The starting design was an 83-residue minibinder set against the bacterial ribonuclease VapC, which it met with a long N-terminal loop and the helix that followed. The structures and outcomes described here were all computed, with no binding measurement behind them.

Target sequence: MAAQRRSGFGGQVSSYVPDTNVWLALTVAVHGKHLACRDWIQSIGDTDSIAFCRATRQSLLRLLTTAAVLKPYDLPPLSNEQAWATYDLFTSDSRISLAEEPAEIDQDWRIRSSRPDPSPKLWMDSYLAAFAKATAATFVTTDQAFRQWADLEVAIID

Starting binder sequence: MKSKKKRFRFFDSEFMGNGFFALQVLLIIIRKNGPEGLEERIEEVEELIEKVREEVKDNEEAREELEEIIEEYRELIEEIRSQ

Predicted starting complex, target first:
Amino acid sequence: MAAQRRSGFGGQVSSYVPDTNVWLALTVAVHGKHLACRDWIQSIGDTDSIAFCRATRQSLLRLLTTAAVLKPYDLPPLSNEQAWATYDLFTSDSRISLAEEPAEIDQDWRIRSSRPDPSPKLWMDSYLAAFAKATAATFVTTDQAFRQWADLEVAIID
Amino acid sequence: MKSKKKRFRFFDSEFMGNGFFALQVLLIIIRKNGPEGLEERIEEVEELIEKVREEVKDNEEAREELEEIIEEYRELIEEIRSQ
Repeated sequence: MAAQRRSGFGGQVSSYVPDTNVWLALTVAVHGKHLACRDWIQSIGDTDSIAFCRATRQSLLRLLTTAAVLKPYDLPPLSNEQAWATYDLFTSDSRISLAEEPAEIDQDWRIRSSRPDPSPKLWMDSYLAAFAKATAATFVTTDQAFRQWADLEVAIID
Repeated sequence: MKSKKKRFRFFDSEFMGNGFFALQVLLIIIRKNGPEGLEERIEEVEELIEKVREEVKDNEEAREELEEIIEEYRELIEEIRSQ
């Protein structure tokens, strides 16, 4: 791999935007990717940032309160209060916070998502890719397909 | 400047399961609500503690982590009641 020009300057901060599937895997202890996602988030430095955006926060809250999502794990859905407390537990980590949507990501999102075939899953994934690009963050996911975006740094948790 | 840097505790899922995560979630709810509804939450926490204790009984490290959370819980309750 070509040497990346990561700054040797002190004070460089790396930023990460995890996909909702990473947040779900972190929440559900019996998820098949739980340990891999845990190891990833523990590997991130104390001064780096890990961001929810409003889209991933809403998606996580919805998934955690959806019986069909948790049924494969033999778990009941959380109450809405418990889902909020789960989000609060995540953001109690000083590296994790809510990032606001950057201005003018719409054109990039449209470019990434305008495919000739139906792809309902792509809407969120391409939005998050555009979000991560606009914020100079690494997009973090468990899906190998996201290596396709050469203009974005992607961390695949496998 | 920020307060002391704090990391979310992740414990091995094979030993703690979702019960340990749920306990931490309940402590967040207690801290947020303070004295409102405290007695009902105490009942929930203590039932969950017994369930988690059984889940981790064969793992010394997990039992130690549970006892640390129990101590944090007790301190939180005392703090709320002393207001």

In the binder's loop, K6 and F8 made backbone hydrogen bonds to target S94 and D93, and R7 formed a salt bridge with target D46. Binder F10 rested among target L26, R38, I41 and F90, while binder N18 hydrogen-bonded to the backbone of target A29. The binder's first helix laid F21, Q24, V25, I28 and I29 mainly along the target helix running from E81 to L89. Binder K32 and R41 paired with target D88 and E81, respectively.

The first candidate carried I29T, and its predicted affinity decreased. In the binder's first helix, I29 had lain against target E81, Q82 and A85. The variant could not be placed with confidence, so its contacts were unknown. Threonine is smaller and more polar, and probably covered alanine and the carbon stems of the neighboring side chains less well. The starting sequence remained the working design.

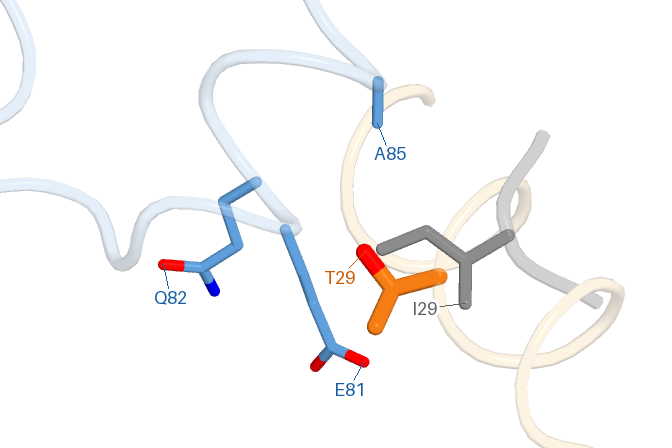
Close-up of binder I29T beside target E81, Q82 and A85, with the old side chain gray, the new one orange and target residues blue. Only one of the repeated predictions is pictured each time, with dashes for its possible hydrogen bonds; the discussion ignores those that don't recur across predictions.

S3L and A22M, made together, scored above the starting design. Binder position 3, in the loop, had no lasting contact with the target before or after. In the first helix, A22 had also lacked one, but M22 reached target L78, a natural partner for a long, flexible, nonpolar side chain. That contact was a plausible source of the gain, although the pose also shifted and neither swap was tried alone. Both entered the working design.

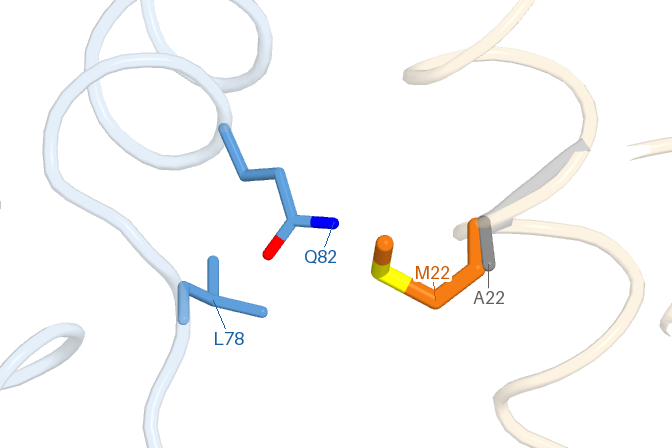
Binder A22M, shown with target L78 and Q82.

With Q24E, predicted affinity decreased. This position in the binder's first helix touched target L89 as either glutamine or glutamate, so the contacts did not explain the drop. A negative charge may have been unwelcome beside a leucine and near the target's acidic D88 and D93. Q24 was kept.

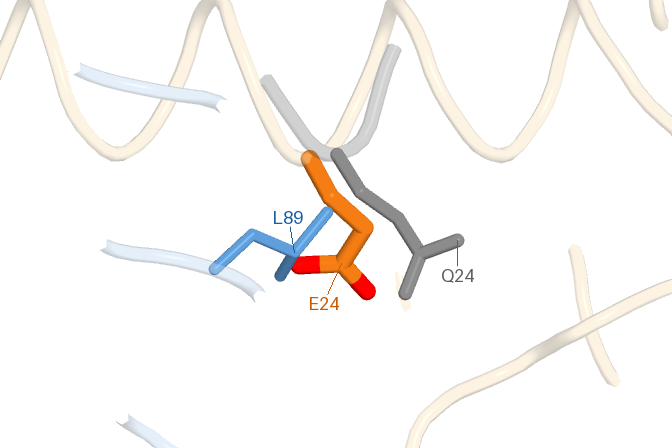
Binder Q24E next to target L89.

The loop swaps K5Y and F10L scored below the working design. Binder K5 no longer held the target steadily in this pose, and neither did tyrosine. Binder F10 had nestled against target L26, R38 and I41, whereas L10 kept no stable contact. A broad aromatic ring can span aliphatic side chains and an arginine stem in a way that leucine may not. That loss was the likelier cause, though the swaps were not separated, and both were dropped.

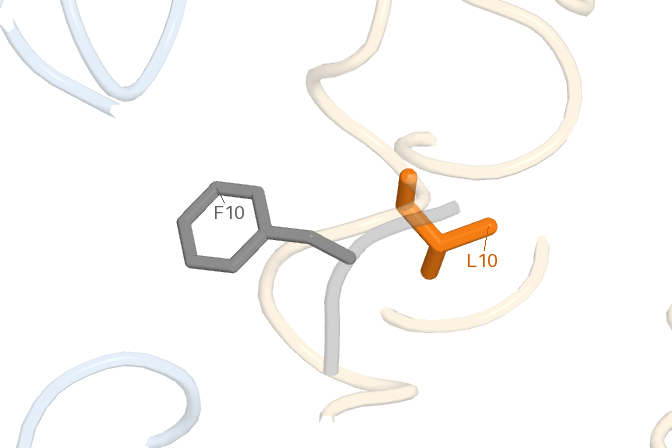
Binder F10L, with the old binder laid onto the new pose and no target residue near enough to be drawn.

Combining G17F with I29Y decreased predicted affinity sharply. In the binder's loop, G17 had only grazed target A29, while in its helix I29 had covered target E81, Q82 and A85. No reliable pose emerged for the variant. Either ring could have crowded the interface, and replacing glycine also restricts the shapes a loop can take. The blame could not be divided, and the working design stayed as it was.

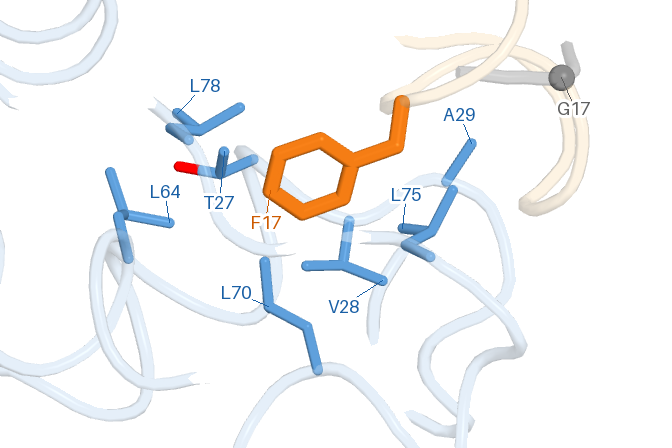
Binder G17F near target T27, V28, A29, L64, L70, L75 and L78, with the variant laid onto the earlier design's pose.

S13M left predicted affinity essentially unchanged. In the binder's loop, serine had brushed target R38, and methionine brushed target A29 instead. Exchanging one marginal contact for another apparently gave the larger side chain little to bury. The swap was not carried forward.

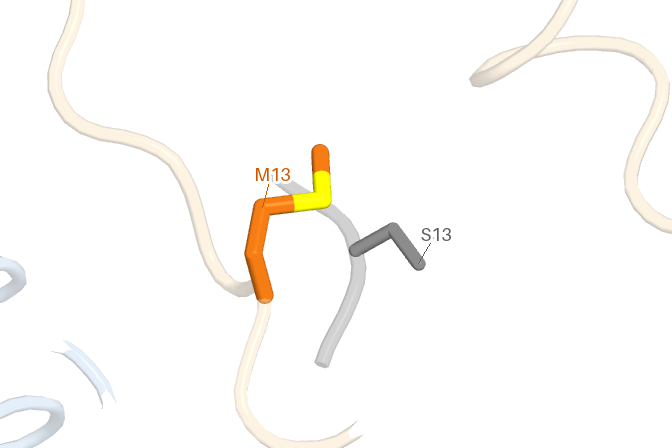
Binder S13M, with the old binder laid onto the new pose and no target residue within drawing range.

The candidate with G17R scored below the working design. Arginine made only the same glancing contact with target A29 that the binder's glycine had made, and binder M22 lost its hold on target L78. As may have happened with phenylalanine, a large side chain here seemed to disturb how the loop and the adjoining helix settled. Glycine stayed.

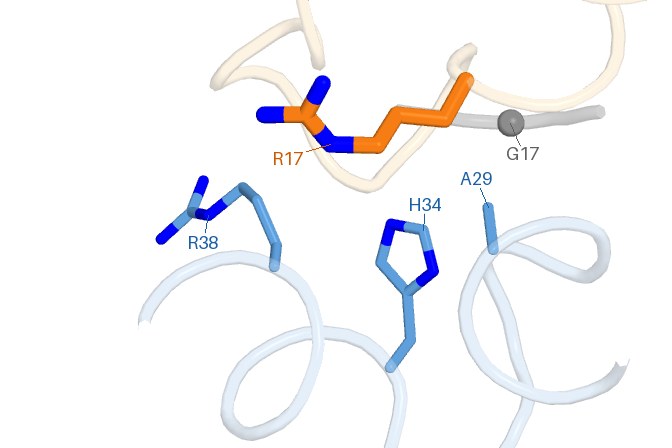
Binder G17R with target A29, H34 and R38.

For F21L with N33F, both in the binder's first helix, predicted affinity decreased steeply. F21 had bridged target T27, T86 and L89, but leucine reached only T27. Binder N33 had hydrogen-bonded to target E81, which phenylalanine hardly touched and could not bond with in the same way. The candidate thus gave up both nonpolar coverage and a polar contact, and either could have mattered. Neither swap was retained.

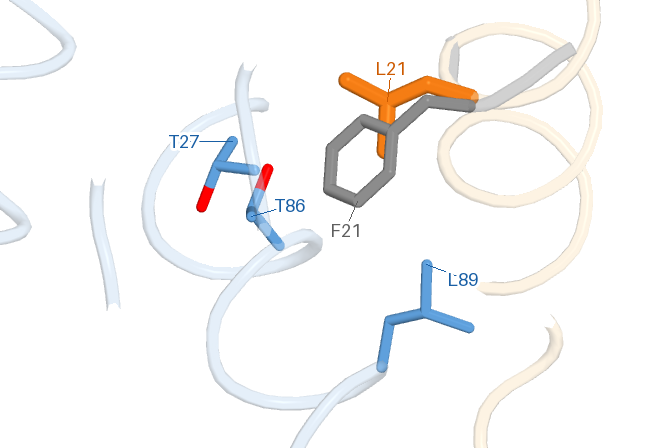
Binder F21L among target T27, T86 and L89.

F8L increased predicted affinity. In the binder's loop, leucine sat against target L89, F90 and D93 just as phenylalanine had, and it preserved the backbone hydrogen bond to D93. With the same partners on both sides of the swap, the contacts gave no clear reason for the gain. The smaller, branched side chain may simply have fitted this largely nonpolar spot more comfortably. L8 joined the working design.

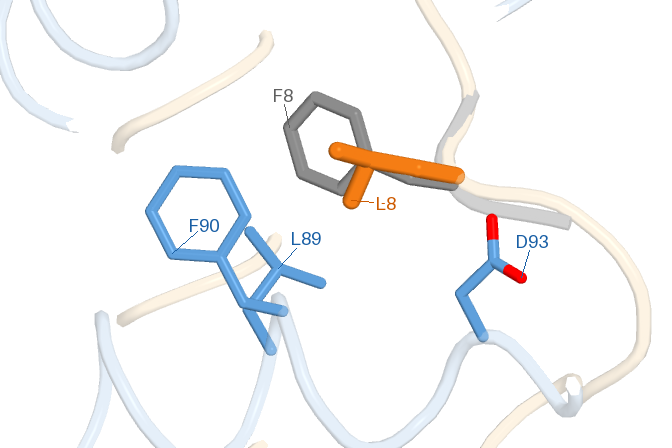
Binder F8L against target L89, F90 and D93.

Next came F15P, which scored above the working design. Neither residue at this binder loop position engaged the target consistently. Elsewhere, binder E14 came to rest on target A29, and the hydrogen bond from binder N33 to target E81 disappeared. Proline limits backbone motion, so it may have favored a loop shape that presented its neighbors better, but any such effect was indirect. P15 was carried forward.

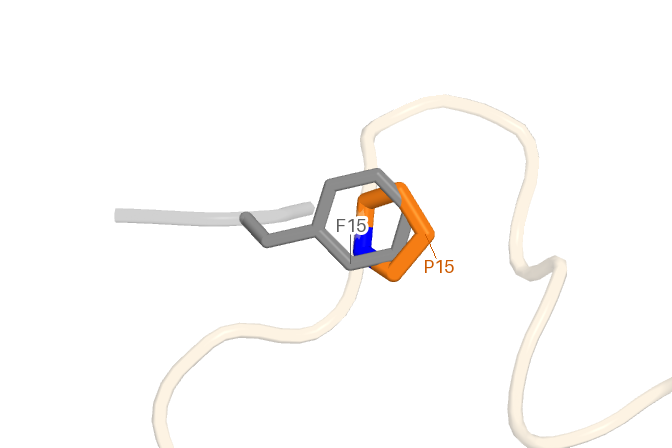
Binder F15P, with the old binder laid onto the new pose and no target residue close enough to appear.

Predicted affinity decreased with M22N. By this stage the binder's methionine lay across target L78 and Q82, and asparagine held neither. Like the original alanine, it was probably too short for the gap, and its polar amide was a poor match for leucine. This supported the idea that M22 had contributed to the earlier gain, and methionine was kept.

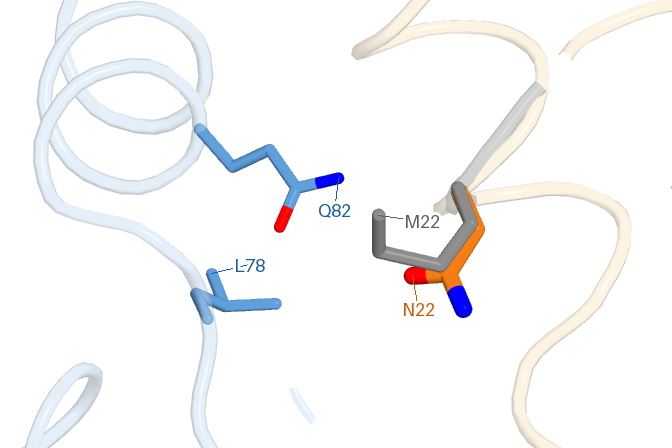
Binder M22N facing target L78 and Q82.

R7K together with F21V scored far below the working design. In the binder's loop, lysine preserved the salt bridge to target D46 and stayed close to the like-charged target R95, but lost arginine's hydrogen bond to the backbone of target I44. In the helix, valine only skimmed target T27 and L89 and no longer reached T86. The binder's E14 also left target A29, and its K32 lost the salt bridge to target D88. New contacts from binder V25 to target A85 and T86, and a restored bond from binder N33 to target E81, did not compensate. Shrinking position 21 had again accompanied a large fall, though again alongside another swap. Both were discarded.

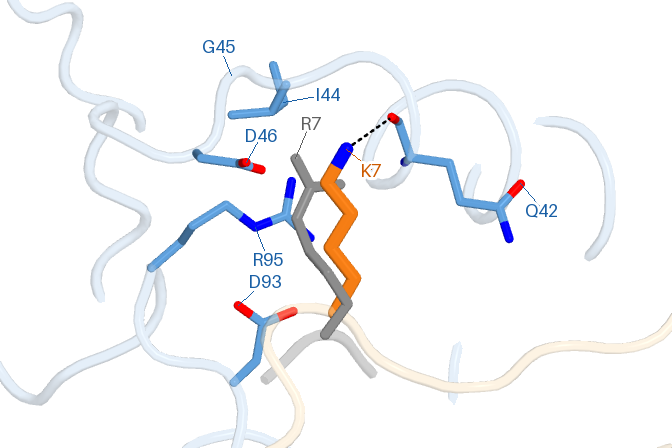
Binder R7K with target Q42, I44, G45, D46, D93 and R95.

F21Y on its own decreased predicted affinity. The binder's tyrosine touched the same target residues as phenylalanine, T27, T86 and L89, and binder N33 regained its hydrogen bond to target E81. The contacts alone therefore did not account for the result. The added hydroxyl may have been crowded or buried without a partner. Taken with leucine and valine, this suggested a site suited to a full ring with no polar tip, and F21 stayed.

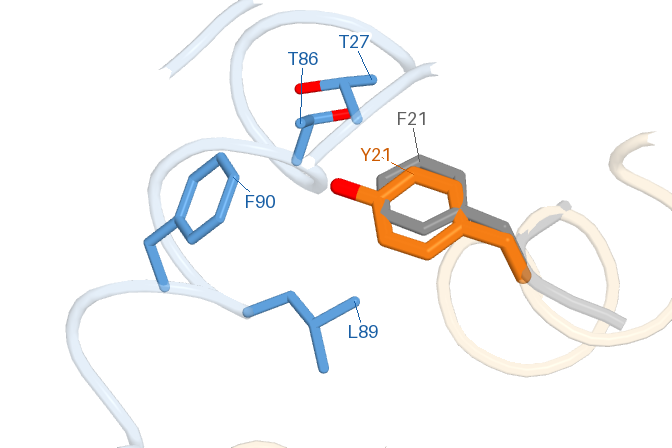
Binder F21Y surrounded by target T27, T86, L89 and F90.

The loop pair D12A and S13M scored far below the working design. Binder D12 had formed a salt bridge with target R38, whereas alanine lay against target A29. Binder S13 had lacked a steady partner, but M13 now made backbone hydrogen bonds with target T27 and A29 and touched target T27, L75 and L78. Binder P15 also met target V30 and D74. In exchange, binder F10 lost target I41 and Q42, and binder N18 lost its bond to the backbone of target T27. Since S13M alone had been neutral in an earlier design, suspicion fell on removing the salt bridge, though D12A was not tested separately. The rearranged loop's new contacts apparently could not replace the old ones, and neither swap was kept.

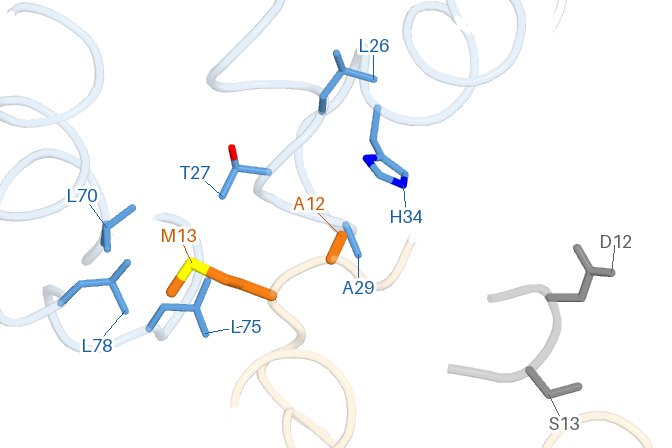
Binder S13M and D12A near target L26, T27, A29, H34, L70, L75 and L78, with the old binder laid onto the new pose.

L26V scored about level with the working design. In the binder's first helix, leucine had been in faint contact with target Q82, and valine made no persistent contact. The position seemed too peripheral for the shortening to matter, and leucine remained.

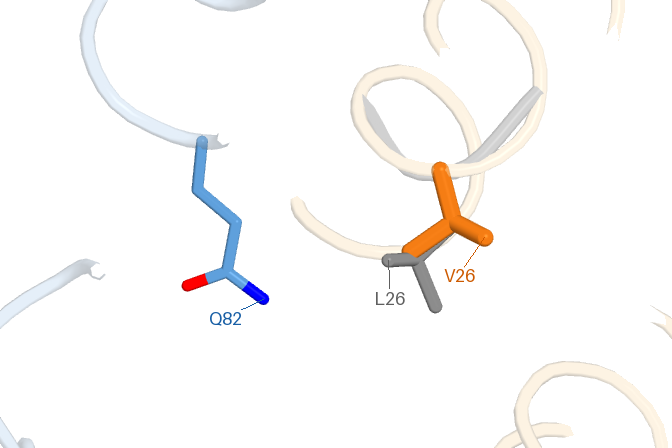
Binder L26V beside target Q82.

The best design overall carried S3L, F8L, F15P and A22M. It scored far above the start in predicted affinity, and its interface was modelled with confidence.

Final binder sequence: MKLKKKRLRFFDSEPMGNGFFMLQVLLIIIRKNGPEGLEERIEEVEELIEKVREEVKDNEEAREELEEIIEEYRELIEEIRSQ

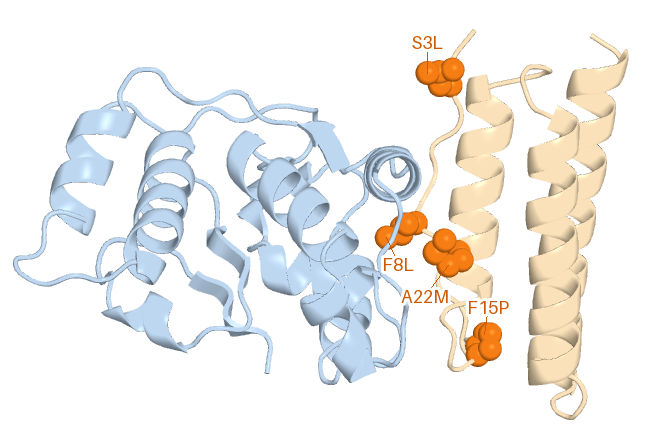
The whole final complex, with the target pale blue, the binder pale orange and the side chains that differ from the start as orange spheres.

Taken together, the predictions favored a binder helix with closely fitted nonpolar side chains. That meant phenylalanine at 21 against target T27, T86 and L89, a long methionine at 22 reaching target L78 and Q82, and isoleucine at 29 over target E81, Q82 and A85. Neutral glutamine was preferred to glutamate at binder position 24. Binder V25 and I28 completed this face, and binder K32 and R41 paired with target D88 and E81, though none of these was varied.

In the binder's loop, the predictions favored leucine at 8 against target L89 and F90, glycine at 17 and proline at 15. Less certainly, since the evidence came from paired swaps, they favored a ring at 10, arginine at 7 for target D46 and the I44 backbone, and aspartate at 12 for target R38. They weighed against shrinking the nonpolar anchors at binder positions 10, 21, 22 and 29, making the helix face more polar, adding bulk at 17, and trading established loop contacts for new ones.